User: What surface does this nanobody cover on the pyrin domain of mouse Pyrin and HIN domain-containing protein 1?

Target: MVNEYKRIVLLTGLMGINDHDFRMVKSLLSKELKLNRMQDQYDRVKIADLMEDKFPKDAGVDQLIKLYKQIPGLGDIANKLKNEKAK

Starting nanobody: DVQLVESGGGLVQPGGSLRLSCAASGFTSRIRLMGWFRQAPGKEREFIGAIIRRDGEIFYAVSVKGRFTISRDNSKNTLYLQMNSLRPEDTAVYYCAAEALISGGRDSVYIYWGQGTLVTVSS

Modelled complex:
């Protein structure tokens, strides 16, 4: 089985942003993903796993698109995510 | 810290093959994901493929699936990209990247990038 949505979330969405922005994204997703005080140790692979568990099918990609459109500097990544999802 | 050094780039004819290597050093036991990206002049950086250390799961971009293969050596500190059936549109600087969990600072998770290796596919 192909992990297309995990690929898009992890490799385009999470690996596509720098470490500073990743830390901010973790903070903004902390309640939704129920992250604990160890969230500084959650890497992009772990966040992608949690998003896969929380959001069925392509909903995790949609969540990142929505979030990144509201963050200055991440608009281009939001467009990449939208384009990858359409493929 | 993790250091990544790419090698194997060069000039190749369309239809040809190249094998890129990425040697990782430093805190390599902390690496959780390694992958390849490329950037052609005037274009945005593009994901090529990656391997997750935990389970060995490998992902490829649609544009290279079936033509490119990712593998690791036995130590898992060297990542390879075998590129077959190369086309002029594969011309780019190819970068190795790794995500690692490093203790000792306020931030524990970092992405490390190599300096890149140029691949030119031309007659």
């Amino acid at each position: 089985m192909v992990n297309e949505y995990k690929r898009i979330v992890l490799l385009t969405g999470l690996m596509g942003i720098n470490d500073h922005d990743f830390r901010m994204v973790k903070s903004l997703l902390s309640k939704e993903l129920k992250l604990n005080r160890m969230q500084d140790q959650y890497d992009r692979v772990k966040i992608a796993d949690l998003m896969e568990d929380k959001f069925p099918k392509d909903a995790g990609v949609d969540q990142l698109i929505k979030l990144y459109k509201q963050i200055p500097g991440l608009g281009d990544i939001a467009n990449k995510l939208k384009n990858e999802k359409a493929k | 810290d993790v250091q990544l050094v790419e090698s194997g780039g060069g000039l190749v004819q369309p239809g040809g093959s190249l094998r890129l290597s990425c040697a990782a050093s430093g805190f390599t036991s902390r690496i959780r994901l390694m992958g390849w990206f490329r950037q052609a002049p005037g274009k945005e950086r593009e994901f090529i493929g990656a391997i997750i250390r935990r389970d060995g799961e490998i992902f490829y971009a649609v544009s290279v699936k079936g033509r490119f293969t990712i593998s690791r050596d036995n130590s898992k500190n060297t990542l390879y990209l075998q590129m077959n059936s190369l086309r002029p549109e594969d011309t780019a600087v190819y970068y190795c990247a790794a995500e690692a969990l490093i203790s000792g600072g306020r931030d524990s998770v970092y992405i490390y990038w190599g300096q890149g290796t140029l691949v030119t596919v031309s007659s």

Advisor: It covers a hydrophobic patch on the target's helices, formed by Leu10, Leu11, Met15 and Val45 and ringed by charged residues, including Lys6, Asp19, Asp43, Arg44 and Asp49. All structures and binding effects here are computed, not measured. Numbering runs sequentially along each chain, without an antibody scheme. Each candidate is built from and compared with the reference, the best design so far.

User: In the binder's CDR3 loop, Tyr110 rests against target Asp19. What does arginine in place of Tyr110 do?

Advisor: The calculation favors it, and it becomes the reference. Arginine only grazes target Asp19, so the gain may reflect longer-range attraction between opposite charges.

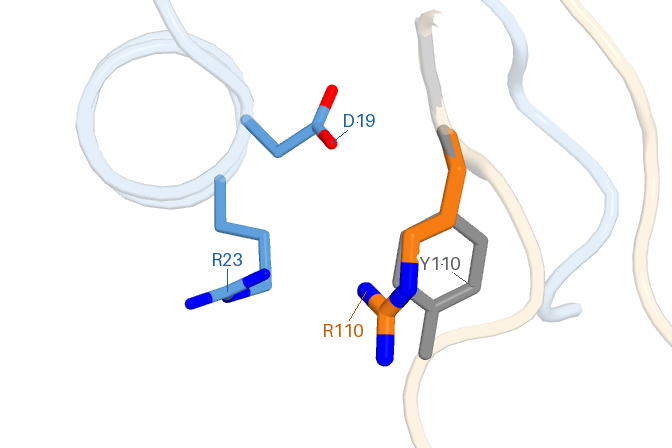
Arginine (orange) in place of Tyr110 (gray), with target Asp19 and Arg23 (blue). The close-ups each come from a single predicted structure, whose polar contacts are dashed; some don't hold up in repeat predictions, and the text doesn't count them.

User: Binder Ile111 lies against target Met15 and Arg44, and its backbone hydrogen-bonds to Asp19. What about leucine in place of Ile111?

Advisor: The two are about level by the score, so isoleucine stays. Leucine makes the same contacts, suggesting that either hydrophobic shape fits.

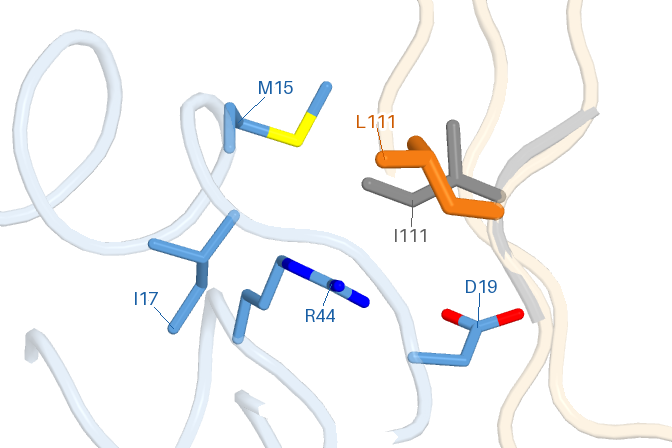
Leucine in place of Ile111, with target Met15, Asp19 and Arg44.

User: What about aspartate in place of Phe59, alanine in place of Glu99 and lysine in place of Ser108? Phe59 covers target Lys6, Arg7 and Leu11, Glu99 forms a salt bridge with target Arg44, and Ser108 hydrogen-bonds to target Asp40's backbone.

Advisor: This candidate is strongly disfavored by the calculation and is dropped. It has no reliable placement on the target. Losing both an aromatic ring and a salt bridge could explain that, but no mutation is isolated.

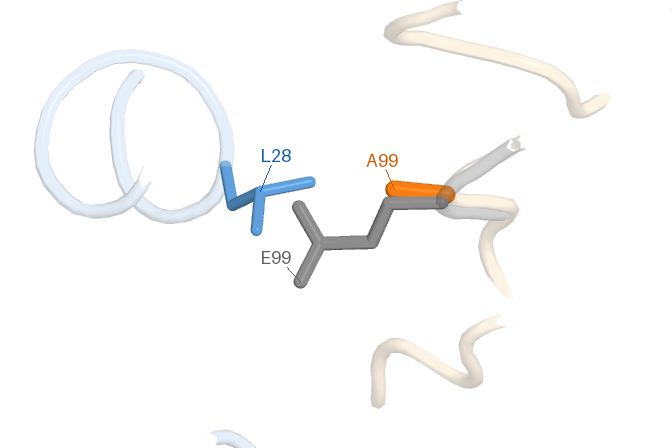
Alanine in place of Glu99, with target Leu28 and the old binder overlaid on the new pose.

User: And serine in place of Arg54, glycine in place of Ile102 and leucine in place of Ile111? Arg54 pairs with target Asp49, Ile102 has no lasting partner, and Ile111 meets target Met15 and Arg44.

Advisor: It underperforms badly in silico, leaving the reference unchanged. Its position is uncertain. Leucine was tolerated alone, so suspicion falls on the lost salt bridge or a loop loosened by glycine.

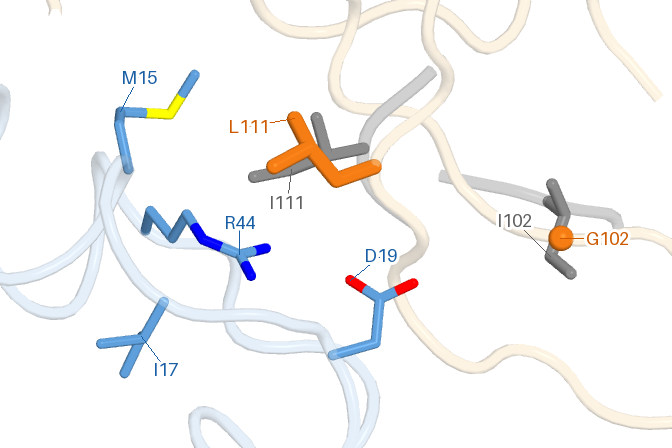
Leucine in place of Ile111 and glycine in place of Ile102, with target Met15, Asp19 and Arg44.

User: Binder Asp107 forms a salt bridge with target Arg23. How does alanine in place of Asp107 fare?

Advisor: It is inferior by the score and is set aside. Alanine touches target Gln41 instead. Losing the bridge may matter in this reference, but other contacts shift too, including binder Glu44 parting from target Lys80.

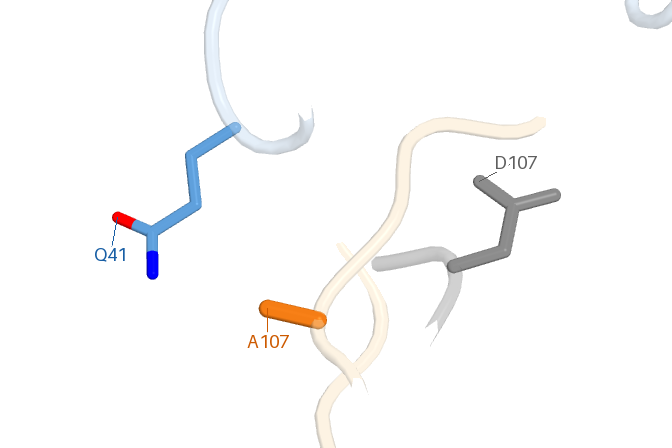
Alanine in place of Asp107, with target Gln41 and the old binder overlaid on the new pose.

User: What about isoleucine in place of Leu33, proline in place of Val109 and leucine in place of Ile111? Leu33 sits on target Leu10, Met15 and Val45, Val109 on target Asp43, and Ile111 on target Met15 and Arg44.

Advisor: This candidate outperforms the reference in silico, and all three mutations carry forward. Binder Ile33 and Leu111 keep the same partners, while Pro109 adds target Gln41. Proline restricts the backbone and may steady CDR3, though this comparison cannot apportion credit.

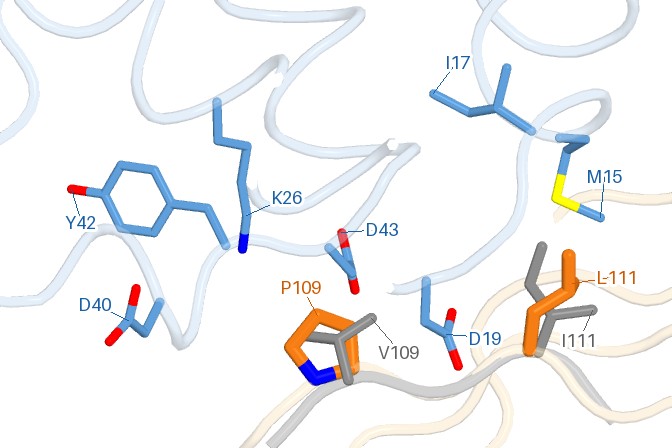
Proline in place of Val109 and leucine in place of Ile111, with target Met15, Asp19 and Asp43.

User: Binder Pro109 now contacts target Gln41 and Asp43. What happens with valine in place of Pro109?

Advisor: The calculation disfavors the reversal, so proline stays. Valine reaches both of those residues, which suggests that proline contributes through loop shape or stiffness.

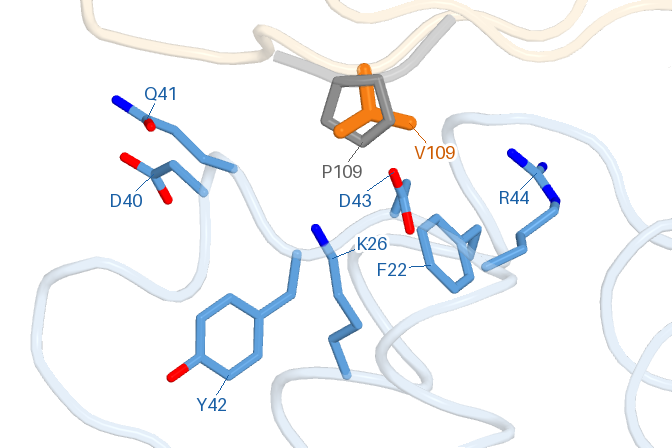
Valine in place of Pro109, with target Gln41, Tyr42 and Asp43.

User: What of tyrosine in place of Arg54, threonine in place of Phe59 and tyrosine in place of Leu111? On the target, the arginine pairs with Asp49, the phenylalanine covers Lys6, Arg7 and Leu11, and the leucine meets Met15 and Arg44.

Advisor: By the score it is far inferior, and the reference holds. No dependable arrangement emerges. A lost charge pair, a missing ring or crowding near target Met15 could each contribute.

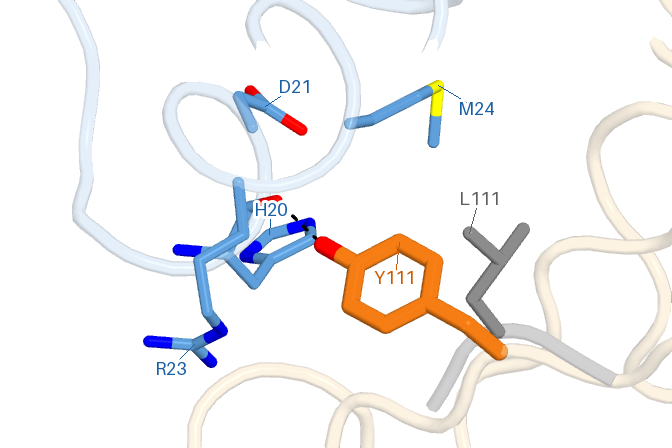
Tyrosine in place of Leu111, with target His20, Asp21, Arg23 and Met24 and the old binder overlaid on the new pose.

User: Consider aspartate in place of Glu99, lysine in place of Arg110 and isoleucine in place of Leu111. Glu99 engages both side chain and backbone of target Arg44, Arg110 grazes target Asp19, and Leu111 meets target Met15 and Arg44.

Advisor: The combination underperforms in silico and is not kept. Binder Lys110 gains a salt bridge with target Asp19, and Ile111 retains leucine's contacts. Binder Asp99 still pairs with target Arg44 but loses the backbone hydrogen bond, so glutamate's extra reach may matter.

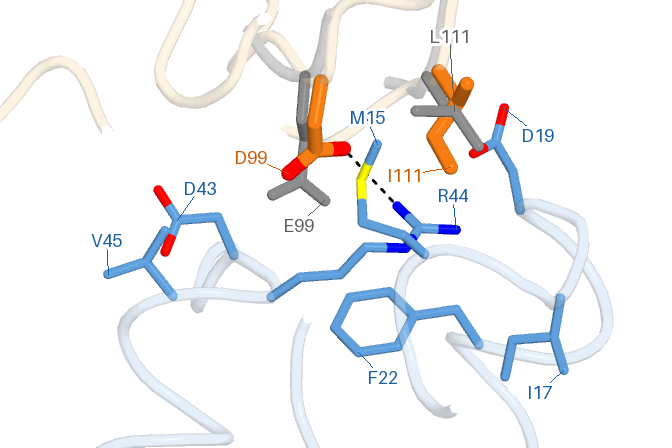
Aspartate in place of Glu99 and isoleucine in place of Leu111, with target Met15, Asp43 and Arg44.

User: Binder Ile102 makes no consistent contact with the target. What about threonine in place of Ile102?

Advisor: It is slightly favored by the calculation and joins the reference. Threonine finds no regular partner either, although binder Asp107 now touches target Gln41. The contacts offer no clear explanation.

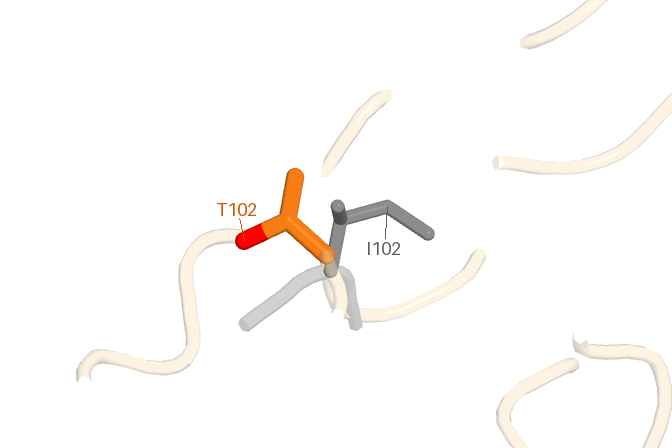
Threonine in place of Ile102, with no target residue near enough to draw.

User: And histidine in place of Arg32, tyrosine in place of Glu99 and asparagine in place of Arg106? The old residues form salt bridges with target Asp43, Arg44 and Asp40, respectively.

Advisor: The calculation heavily disfavors this candidate, so it is discarded. The binder cannot be placed with confidence, plausibly because its charges no longer complement that stretch of the target.

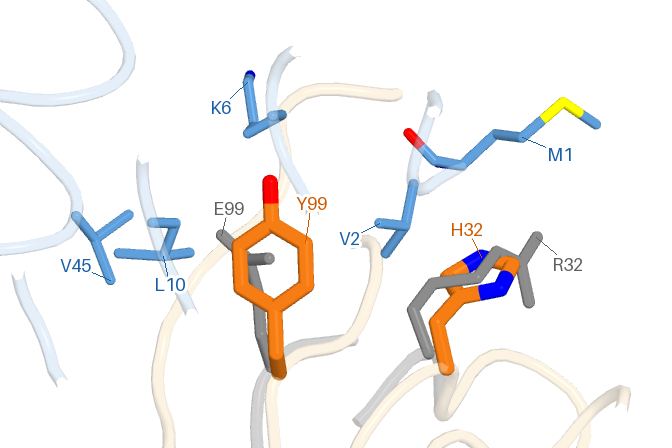
Tyrosine in place of Glu99 and histidine in place of Arg32, with target Lys6, Leu10 and Val45 and the old binder overlaid on the new pose.

User: What about serine in place of Arg53, proline in place of Asp107 and isoleucine in place of Ser108? Arg53 has no regular partner, Asp107 touches target Gln41, and Ser108 brushes target Asp40.

Advisor: Slightly superior by the score, this becomes the reference. Binder Ser53 stays unengaged, Pro107 and Ile108 only skim the same partners, and Arg106 gains a hydrogen bond to target Arg37's backbone. The loop may sit a little better. Binder Asp107 had already lost its bridge to target Arg23, perhaps making it easier to replace.

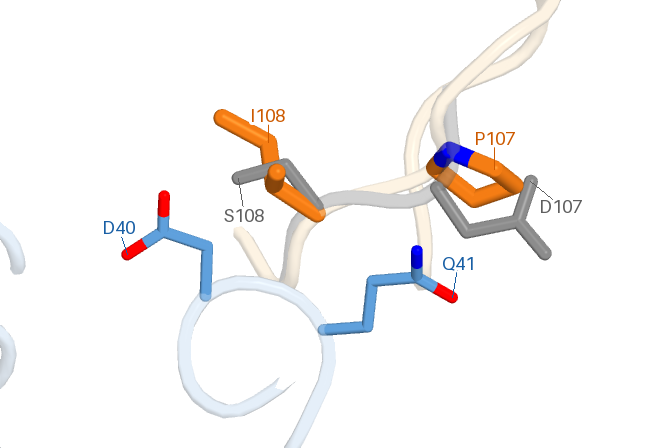
Proline in place of Asp107 and isoleucine in place of Ser108, with target Asp40 and Gln41.

User: Take leucine in place of Ile33, lysine in place of Glu57 and asparagine in place of Phe59. Ile33 sits on target Leu10, Met15 and Val45, Glu57 grazes target Asn3, and Phe59 covers target Asn3, Lys6, Arg7 and Leu11.

Advisor: It underperforms by a wide margin in silico, and nothing carries forward. Binder Leu33 keeps isoleucine's partners, and Lys57 reaches target Met1 and Val2. Binder Asn59 retains only target Arg7 and Leu11. A small polar group probably covers this surface poorly, though the other mutations may share the cost.

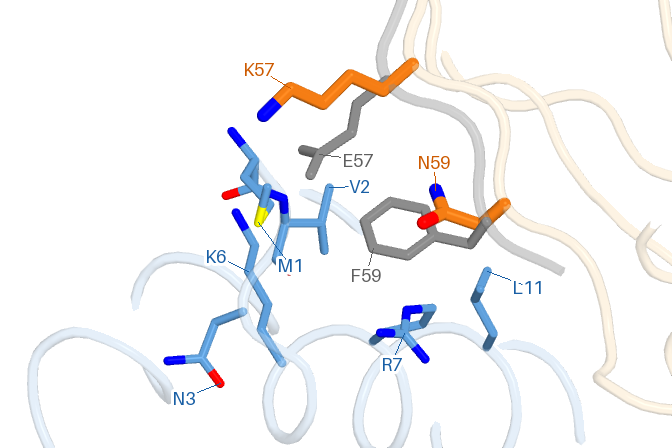
Asparagine in place of Phe59 and lysine in place of Glu57, with target Met1, Val2, Arg7 and Leu11.

User: Binder Glu99 holds target Arg44 but lies near the like-charged target Asp43. What does phenylalanine in place of Glu99 do?

Advisor: It is far inferior by the score, so glutamate stays. This mutation alone leaves the pose unresolved. A nonpolar ring can supply neither the salt bridge nor the hydrogen bond, which apparently outweigh any repulsion from target Asp43.

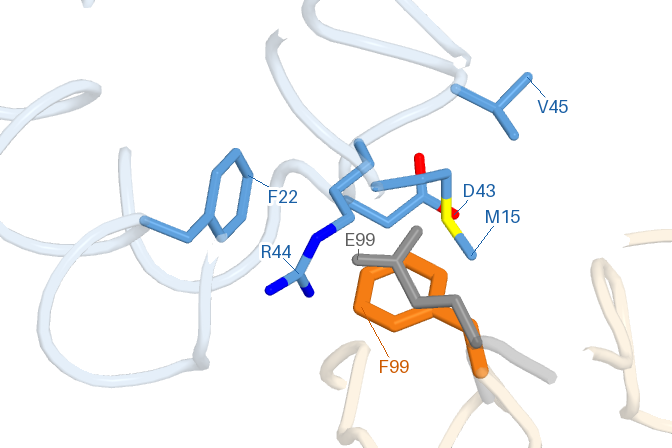
Phenylalanine in place of Glu99, with target Met15, Asp43 and Arg44.

User: What of tyrosine in place of Arg106, aspartate in place of Pro107 and lysine in place of Arg110? Arg106 bonds to target Arg37's backbone, while the other two brush target Gln41 and Asp19, respectively.

Advisor: The calculation has no clear preference, and the reference stands. Binder Tyr106 lies against target Asp40 and Gln41, the aspartate also meets Gln41, and the lysine skims Asp19. New packing may offset the lost hydrogen bond.

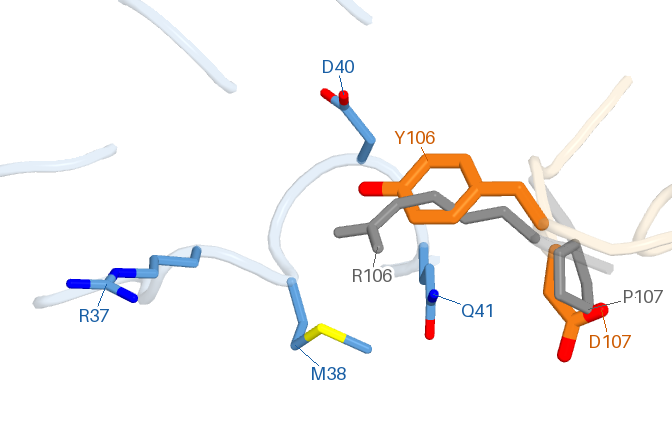
Tyrosine in place of Arg106 and aspartate in place of Pro107, with target Arg37, Asp40 and Gln41.

User: And tryptophan in place of Phe59, asparagine in place of Arg110 and lysine in place of Leu111? On the target, the phenylalanine covers Asn3, Lys6, Arg7 and Leu11, the arginine grazes Asp19, and the leucine meets Met15 and Arg44.

Advisor: This candidate underperforms severely in silico and is dropped. Tryptophan trades target Asn3 for Val2, and asparagine hardly reaches target Asp19 and Arg23. Lysine hydrogen-bonds to the backbone of target Met15 and Ile17 but brings positive charge beside Arg44. That repulsion is one possible cause, alongside the bulkier ring and the lost arginine.

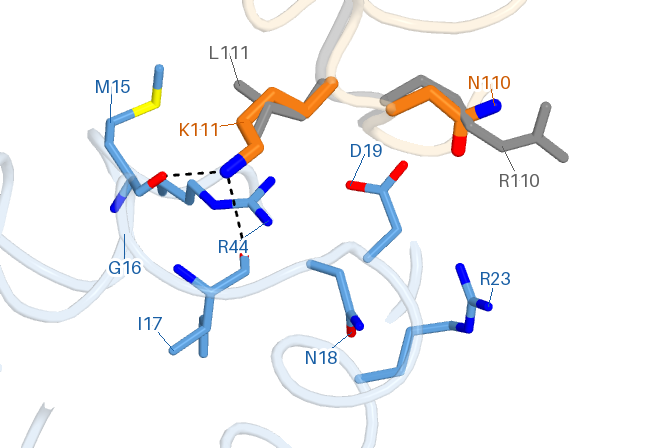
Lysine in place of Leu111 and asparagine in place of Arg110, with target Met15, Ile17, Asp19 and Arg44.

User: With binder Phe59 on target Asn3, Lys6, Arg7 and Leu11, how does tyrosine in place of Phe59 fare?

Advisor: It is favored by the calculation and becomes the reference. Tyrosine keeps those contacts except target Arg7. Its hydroxyl may suit the polar rim while its ring covers target Leu11, but no new contact explains the gain.

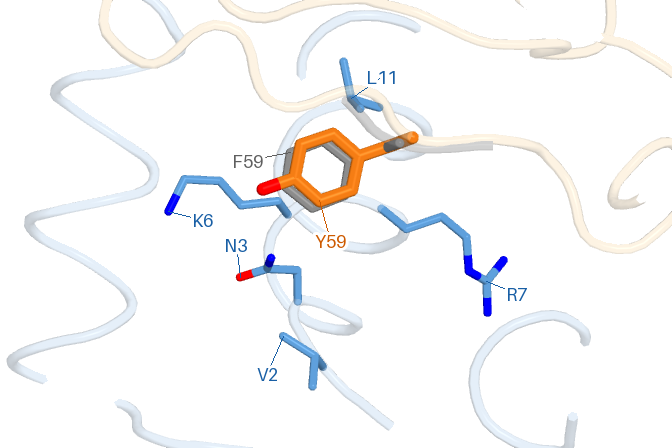
Tyrosine in place of Phe59, with target Asn3, Lys6, Arg7 and Leu11.

User: Which design is best overall, and what does this target want from a binder?

Advisor: That latest reference is best, far superior to the start by the score, with a confidently predicted interface. It carries the new residues Ile33, Ser53, Tyr59, Thr102, Pro107, Ile108, Pro109, Arg110 and Leu111.

Final nanobody: DVQLVESGGGLVQPGGSLRLSCAASGFTSRIRIMGWFRQAPGKEREFIGAIISRDGEIYYAVSVKGRFTISRDNSKNTLYLQMNSLRPEDTAVYYCAAEALTSGGRPIPRLYWGQGTLVTVSS

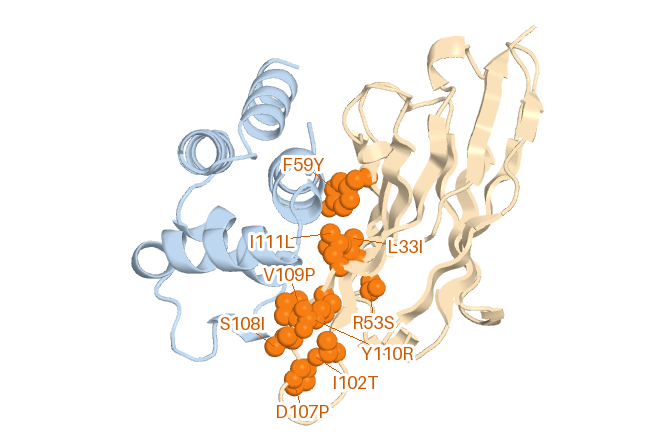
The final complex, with the target pale blue, the binder pale orange and the side chains that differ from the start as orange spheres.

The predictions favor a hydrophobic center with matched charges around it. Binder Ile33, Phe37 and Leu111 gather on target Met15, while binder Phe47, Ala50 and Tyr59 cover target Leu11. Single mutations give the clearest support to binder Glu99 against target Arg44, proline at 109, tyrosine at 59, and arginine at 110 near target Asp19. Binder Arg32 and Arg54 pair with target Asp43 and Asp49 and look worth keeping, though they change only in combinations. Binder positions 102 and 106 to 108 appear more tolerant, depending on context.

The calculations argue against replacing binder Glu99 or returning Pro109 to valine. Less directly, they also disfavor small polar residues at binder position 59, and lysine or tyrosine at 111, where a medium-sized aliphatic side chain is predicted to fit best.